The target is precorrin-2 dehydrogenase from Bacteroidales.

Target sequence: MFLPVSINITDKKIVLVGGGKTAFHKATVLHRFTDNAVVIAPEFHAGFDSLPFELKRKAYESDDLDGAFLVYVCTDNEALNAAVKTECERRRILTSVCDNPSLCDFISPAIYKDGNLSIAVSSNAQNVCQSIRVRDRIKELLTKGVIEP

Starting minibinder sequence: QLRLSPAQQEALNRALYYLGQIFDDEDDPRGLRLLESLERAFIRVISGSDGGDDFRVTLEEAEEIARIFLANNAGTPLAEERAAEFREFIRRLQ

The two are predicted to dock like this:
Amino acid sequence: MFLPVSINITDKKIVLVGGGKTAFHKATVLHRFTDNAVVIAPEFHAGFDSLPFELKRKAYESDDLDGAFLVYVCTDNEALNAAVKTECERRRILTSVCDNPSLCDFISPAIYKDGNLSIAVSSNAQNVCQSIRVRDRIKELLTKGVIEP
Amino acid sequence: QLRLSPAQQEALNRALYYLGQIFDDEDDPRGLRLLESLERAFIRVISGSDGGDDFRVTLEEAEEIARIFLANNAGTPLAEERAAEFREFIRRLQ
């Protein structure tokens, strides 16, 4: 069961393992909240050049997790994703595995963000399309002035 | 009445979870609408209800969704396995 929470990430080290399109999407969402994350991959989607994150162009090694508070794992290699998750468990680091909710300690909700206001919609990783539709409906109602913040 | 093993349920949930995020990321509202119809059918099947009555995704549209998934995950054995399970689930709903 995923518990909705707000996590204070100020001065916390966040590590993203992966440099492809899925990793870039997660990085774009994360950038709405912080300028500080480290991304580990041998290659990077071109869009990472527009983000302020530290890019380490290398293969993942376990020492890359040193001091991490949260880890996102978004590679196309399932064995690598599982290995990162296993190491994070040993270190008691909260981990999100982008393509596998059963391996996640936390998930990304559907997010609408306007200044300091964040509206997050989630469905326990079961009804992702419903969560997205509800987020988009709320955004529409706010934009049209049907509901006010 | 369609029945899925626990492993099939997990595999399809992973596919729906991942594809939903891809269609949201790409701002593809048609893809999201098609996928939501399938998501509703899947939830009905695992809850013991017949999901077929509300299902509106054709086999051709299911193949297109599978191709998008494979294109975003090309070269991984997991992507091919999940795409195959996804197509079989759609076929059984027909």
């Amino acid at each position: 069961m995923f518990l909705p929470v707000s996590i204070n990430i100020t001065d916390k080290k966040i590590v993203l393992v992966g440099g492809g399109k899925t990793a870039f999407h997660k990085a774009t969402v994360l950038h709405r909240f912080t300028d500080n994350a480290v991304v580990i991959a041998p290659e990077f989607h071109a869009g990472f050049d527009s983000l302020p994150f530290e890019l380490k162009r290398k293969a993942y090694e376990s020492d890359d997790l040193d001091g991490a508070f949260l880890v996102y794992v978004c590679t196309d290699n399932e064995a690598l994703n599982a290995a990162v998750k296993t190491e994070c468990e040993r270190r008691r680091i909260l981990t999100s595995v982008c393509d596998n909710p059963s391996l996640c300690d936390f998930i990304s909700p559907a997010i609408y963000k306007d200044g300091n206001l964040s509206i997050a919609v989630s469905s326990n990783a079961q009804n992702v399309c419903q969560s997205i539709r509800v987020r988009d409906r709320i955004k529409e109602l706010l934009t049209k002035g049907v509901i006010e913040p | 009445q369609l029945r899925l093993s626990p492993a099939q349920q997990e595999a399809l949930n992973r596919a729906l979870y991942y594809l939903g995020q891809i269609f949201d990321d790409e701002d593809d509202p048609r893809g999201l609408r098609l996928l939501e119809s399938l998501e509703r059918a899947f939830i009905r099947v695992i809850s013991g209800s017949d999901g077929g009555d509300d299902f509106r995704v054709t086999l051709e549209e299911a193949e297109e969704i599978a191709r998008i998934f494979l294109a975003n995950n090309a070269g991984t054995p997991l992507a091919e396995e999940r795409a195959a399970e996804f197509r079989e689930f759609i076929r059984r709903l027909q």

Every structure and binding outcome described here came from computation, not experiment.

The first step changed the binder's Y to M at position 17 in helix 1 and L to F at position 35 in helix 2, and it ranked worse. Y17 had rested against target P101, A125 and V128, and L35 against target C129. The variant could not be placed reliably, so blaming the lost tyrosine ring would be only an inference.

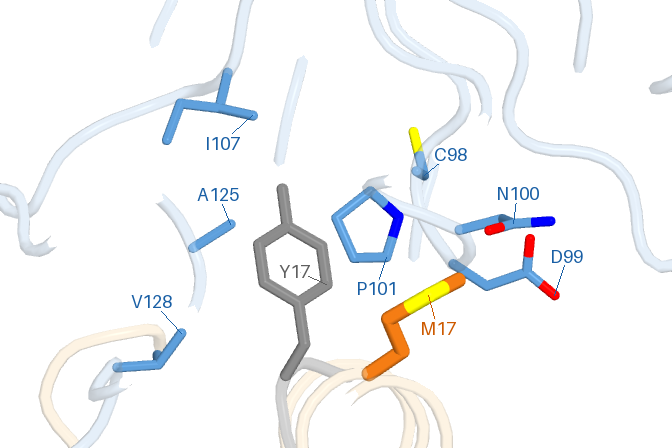
Y to M at position 17, overlaid on the earlier pose near P101, A125 and V128, with the old side chain gray, the new one orange and target residues blue. These views use one predicted model apiece and draw its polar contacts as dashes; the discussion ignores those that don't recur across predictions.

With Q to I at position 21 and E to R at position 39, predicted affinity fell sharply. Binder Q21 had hydrogen-bonded to target K26 and the C98 backbone, and E39 to the target backbone at V128, C129 and Q130. No dependable pose emerged, but isoleucine has no polar group, and arginine cannot accept hydrogen bonds as a carboxylate does.

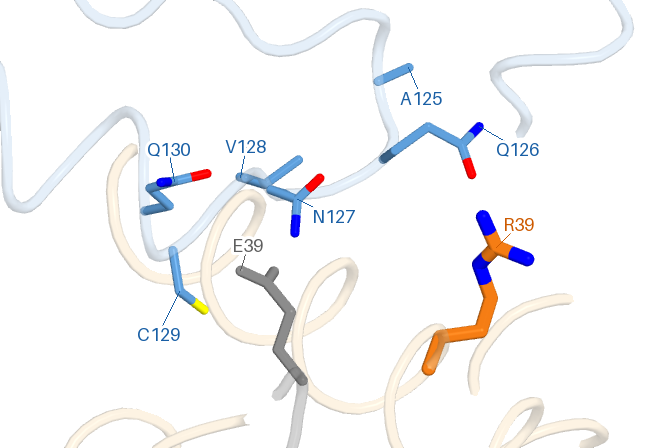
E to R at position 39, overlaid on the earlier pose beside target V128, C129 and Q130.

Next, Y to F at position 18 with E to Q at position 39 was favored by the calculation and became the template. F18 still lay against target D99 but lost the tyrosine's contacts with T22. Q39 stayed against target N127 and C129, and its backbone hydrogen bonding moved to Q126, perhaps because an amide can donate as well as accept. Elsewhere, binder N13 gained a bond to the target's A125 backbone, and binder Y17 left V128. Neither edit could be credited alone.

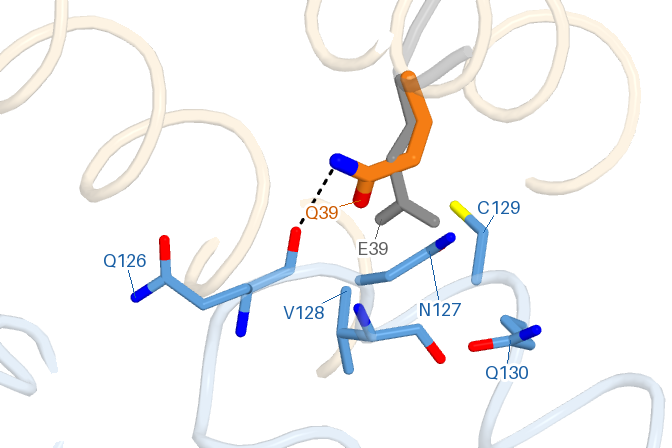
E to Q at position 39, with target Q126, N127 and C129.

Changing D to E at position 25 and E to Q at position 36 gave a design predicted to bind more weakly. D25, in the binder loop after helix 1, had touched target H25, while E36 in helix 2 had met target C129 and formed a salt bridge with R133. The new pose was uncertain, though neutralizing that acid was a plausible cost.

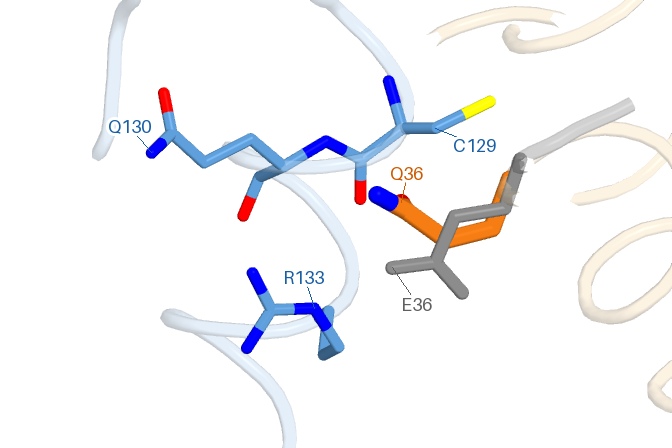
E to Q at position 36, with target C129 and R133.

The pairing of E to D at position 36 with Q to Y at position 39 ranked far worse. There was no trustworthy structure to inspect. Aspartate kept the charge but may have been too short for target R133, and tyrosine may have been too bulky for the amide's place beside target Q126 and N127.

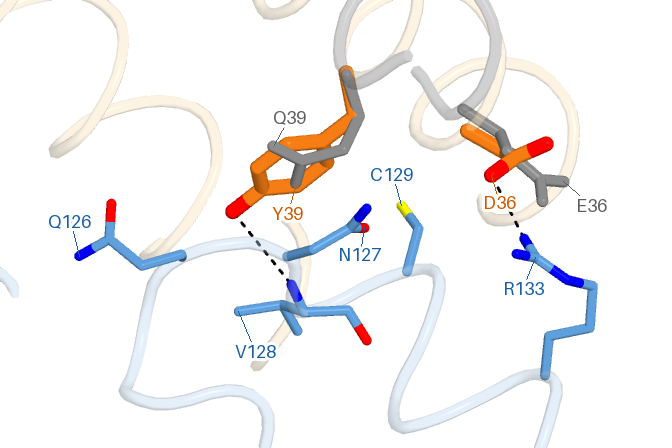
E to D at position 36 and Q to Y at position 39, with target Q126, C129 and R133.

At the same sites, E to V at position 36 and Q to I at position 39 were strongly disfavored. The binder's placement was unresolved, but these side chains could supply neither the salt bridge to target R133 nor the hydrogen bond to Q126. Both are also beta-branched, which tends to suit a helix poorly.

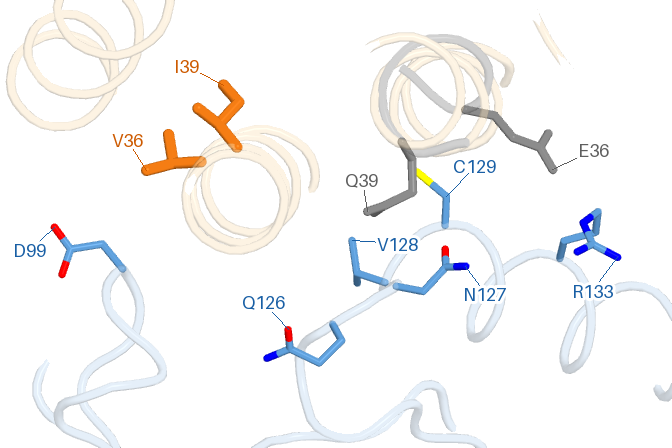
E to V at position 36 and Q to I at position 39, overlaid on the earlier pose near target Q126, C129 and R133.

With G to A at position 20 and L to Q at position 93, predicted affinity rose sharply, and this design became the template. In helix 1, G20 had only grazed target V128 and I132, whereas alanine settled against V128, probably filling a small gap and steadying the helix. Q93 in helix 4 just brushed target E78, where leucine had made no lasting contact.

The pose also shifted. Binder E26 gained a salt bridge with target R32, packing against R135 and a backbone hydrogen bond to K139. In exchange, binder E10 lost its hydrogen bond to target S102, R14 its salt bridge with target D99, and D25 its contact with target H25. Either edit could have driven the move.

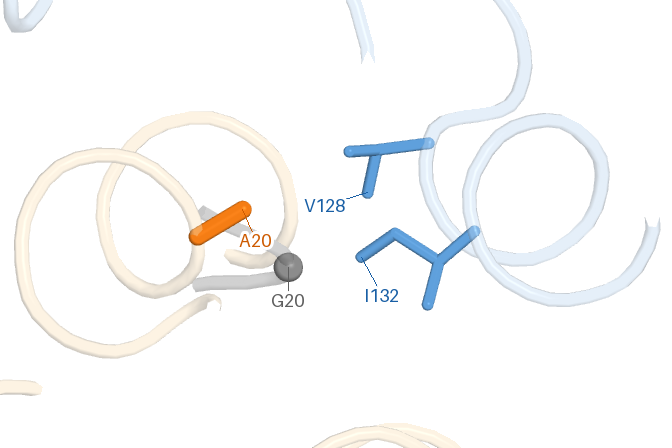
G to A at position 20, with target V128 and I132.

In helix 4, R to N at position 92 and Q to Y at position 93 were predicted to destabilize the complex greatly. R92 had lain against target D76 and paired with D99, and neither new residue held on to the target. Binder E81 also lost its salt bridge with target K21, although Y17 gained a hydrogen bond to the target's S108 backbone. Helix 4 seemed to depend on those charge pairs.

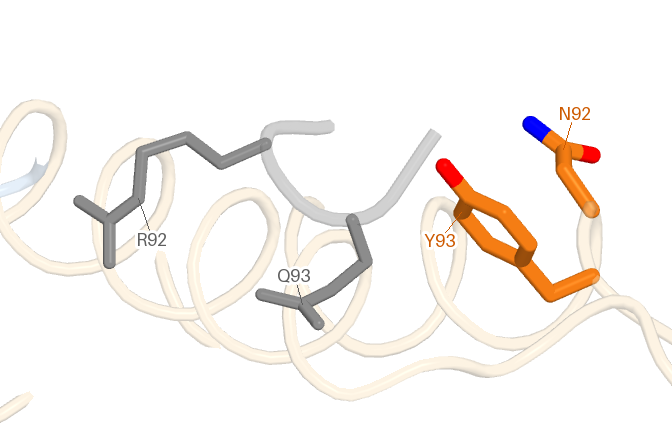
R to N at position 92 and Q to Y at position 93, with the old binder overlaid on the new pose.

The step making I to V at position 22 and D to P at position 53 ranked about the same, so the template was kept. I22 had touched target T22, and the smaller valine reached both K21 and T22. Binder position 53, in a loop, made no steady contact with either side chain.

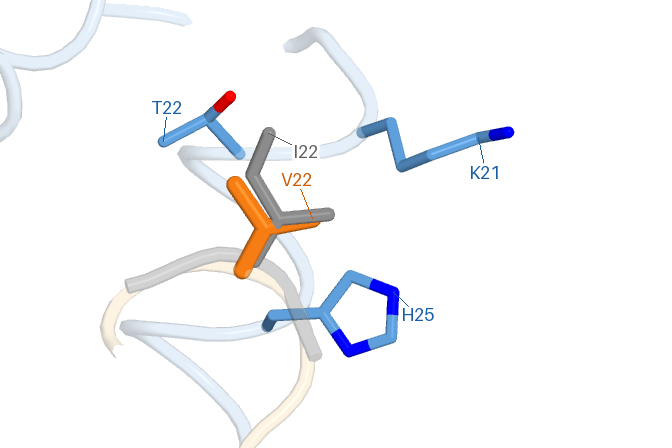
I to V at position 22, with target K21, T22 and H25.

Then came D to G at position 27 and Q to L at position 93, which ranked far worse. Glycine removed the loop's salt bridge with target K139, and leucine lost the faint touch on target E78. The pose shifted, taking binder E26 away from target R32, R135 and K139, while older contacts returned between binder R14, Y17 and D25 and target D99, V128 and H25, respectively. A20 was still present, so it apparently could not maintain the newer pose alone.

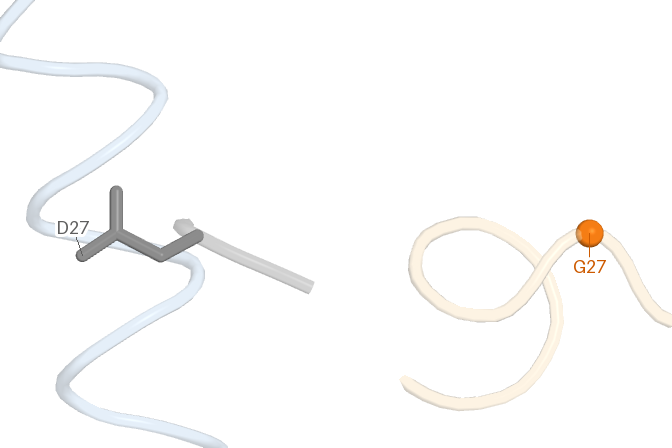
D to G at position 27, with the old binder overlaid on the new pose.

The calculation strongly disfavored Y to I at position 17 combined with A to M at position 20. In the template, Y17 lay against target P101 and I107, and A20 against V128. No reliable pose was found, but isoleucine may have covered less surface than the ring, and methionine may have overfilled a space suited to a methyl group.

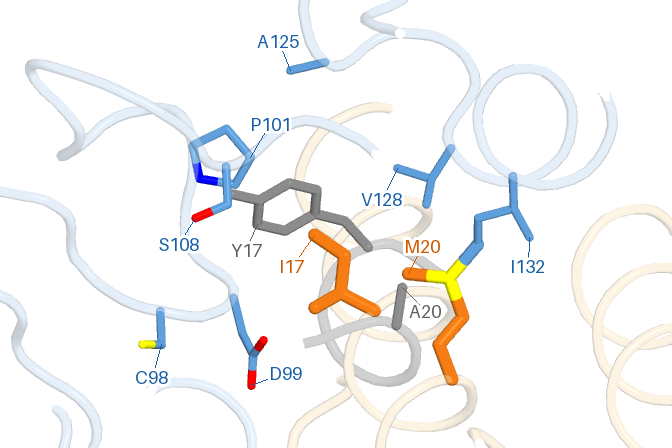
Y to I at position 17 and A to M at position 20, with target P101, V128 and I132.

After N to F at position 13 and D to T at position 24, the design was predicted to bind much more weakly. Binder N13 had hydrogen-bonded to the target's Q126 backbone, and D24 had sat against target I132 while pairing with R135. The edits removed an amide and a charge, though the model was too uncertain to show the consequences.

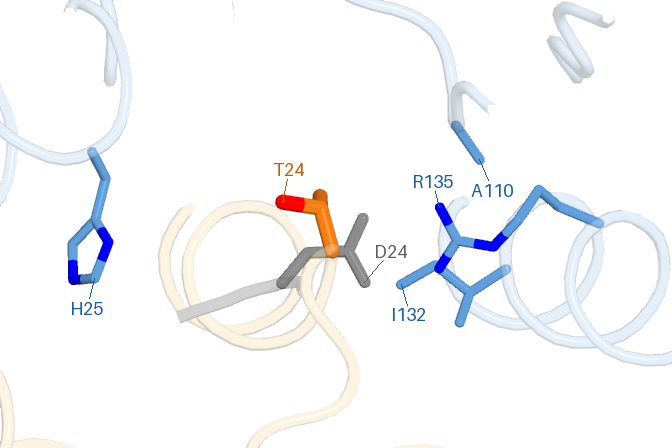
D to T at position 24, with target I132 and R135.

I to V at position 22 returned alongside T to E at position 76, and predicted affinity hardly moved, leaving the template unchanged. Valine kept the contact with target T22, and the binder's loop position 76 had no steady partner before or after. Isoleucine's extra carbon again appeared dispensable.

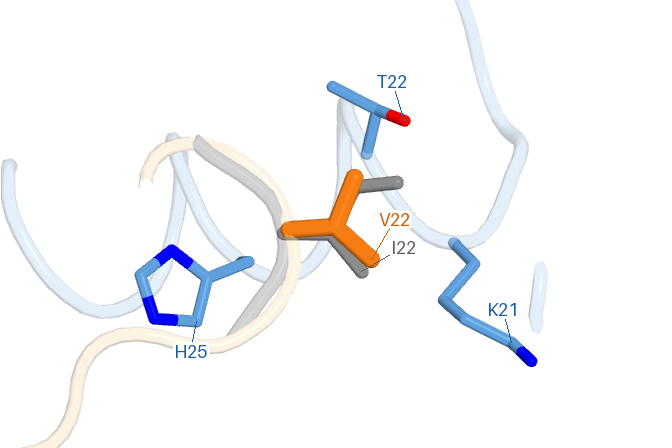
I to V at position 22, beside target K21, T22 and H25.

Predicted affinity fell steeply with E to Y at position 36 and E to Q at position 81. These binder acids had formed salt bridges with target R133 and K21, respectively. The variant had no convincing placement, plausibly because helices 2 and 4 each lost a charged anchor.

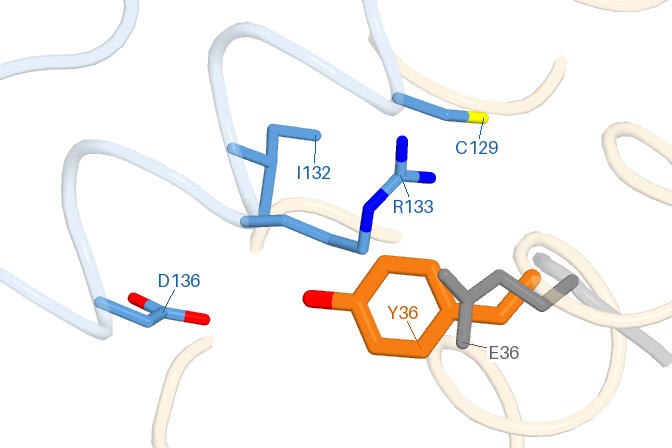
E to Y at position 36, with target C129, I132 and R133.

A design carrying D to K at position 24 and R to Y at position 92 ranked far worse. Its pose remained in doubt. In the template's geometry, lysine would bring a like charge toward target R135, and tyrosine could not replace arginine's salt bridge with target D99.

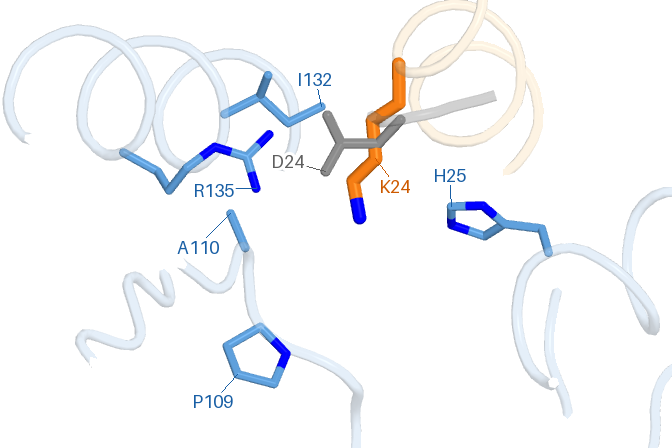
D to K at position 24, with target I132 and R135.

Together, F to Y at position 23 and D to L at position 24 were predicted to destabilize the complex. Y23 reached target K21, where phenylalanine had made no steady contact. L24 stayed against target I132 but lost the salt bridge with R135, suggesting that packing did not make up for charge here.

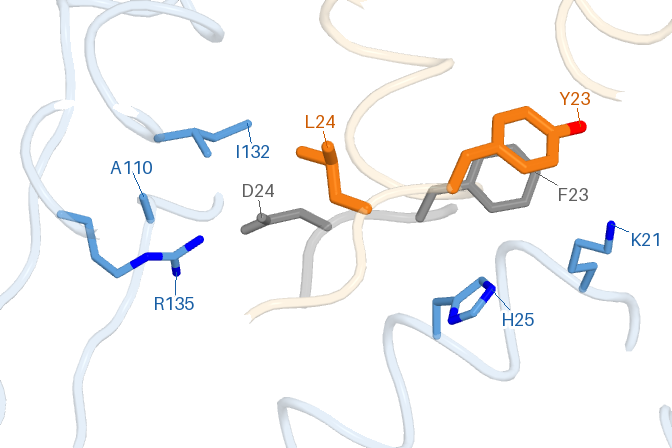
F to Y at position 23 and D to L at position 24, with target K21, I132 and R135.

In the binder's acidic loop, E to P at position 26 with D to G at position 27 was heavily disfavored. E26 had engaged target R32, R135 and K139, and D27 had paired with K139. The complex could not be modelled with confidence, but both charges were gone, and proline and glycine may also have reshaped the loop.

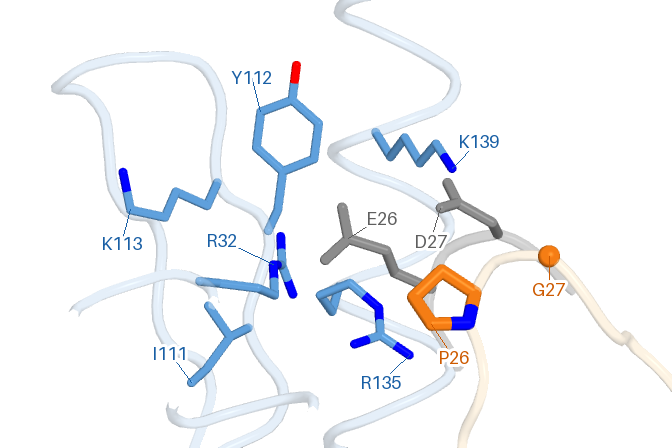
E to P at position 26 and D to G at position 27, with target R32, R135 and K139.

The best design came from the seventh step and carried Y to F at position 18, G to A at position 20, E to Q at position 39 and L to Q at position 93. It ranked far better than the start, with a confidently predicted interface.

Final sequence: QLRLSPAQQEALNRALYFLAQIFDDEDDPRGLRLLESLQRAFIRVISGSDGGDDFRVTLEEAEEIARIFLANNAGTPLAEERAAEFREFIRRQQ

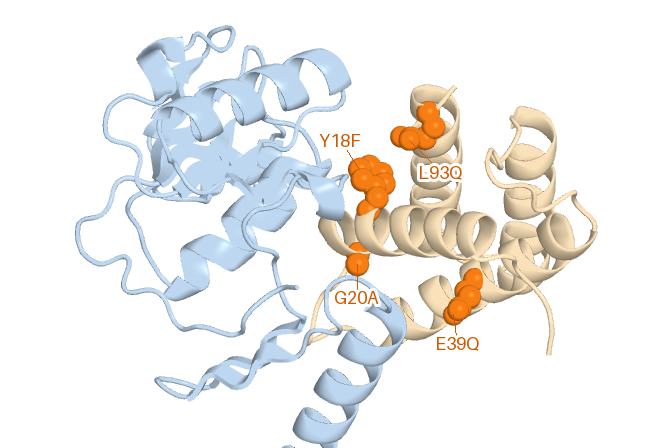
The whole final complex, with the target pale blue, the binder pale orange and the side chains that differ from the start as orange spheres.

Because the edits came in pairs, the preferences at single positions remained inferences. The predictions favored complementary charge: binder acids at 24, 26, 27 and 36 facing target R135, R32, K139 and R133, respectively, acids at 81 and 85 beside target K21, and arginine at 92 facing target D99. Along helix 1, they favored aromatic rings at 17 and 18 against target P101 and D99, a small alanine at 20 against V128, and isoleucine or valine at 22. Amides at 13 and 21 supplied hydrogen bonds to target Q126 and K26. Glutamines at 39 and 93 accompanied the gains, though neither was a firm contact in the final model. The calculation disfavored designs that removed or reversed the paired charges, shortened the acid at 36, replaced the ring at 17, put methionine at 20, or placed a bulky or hydrophobic side chain at 39.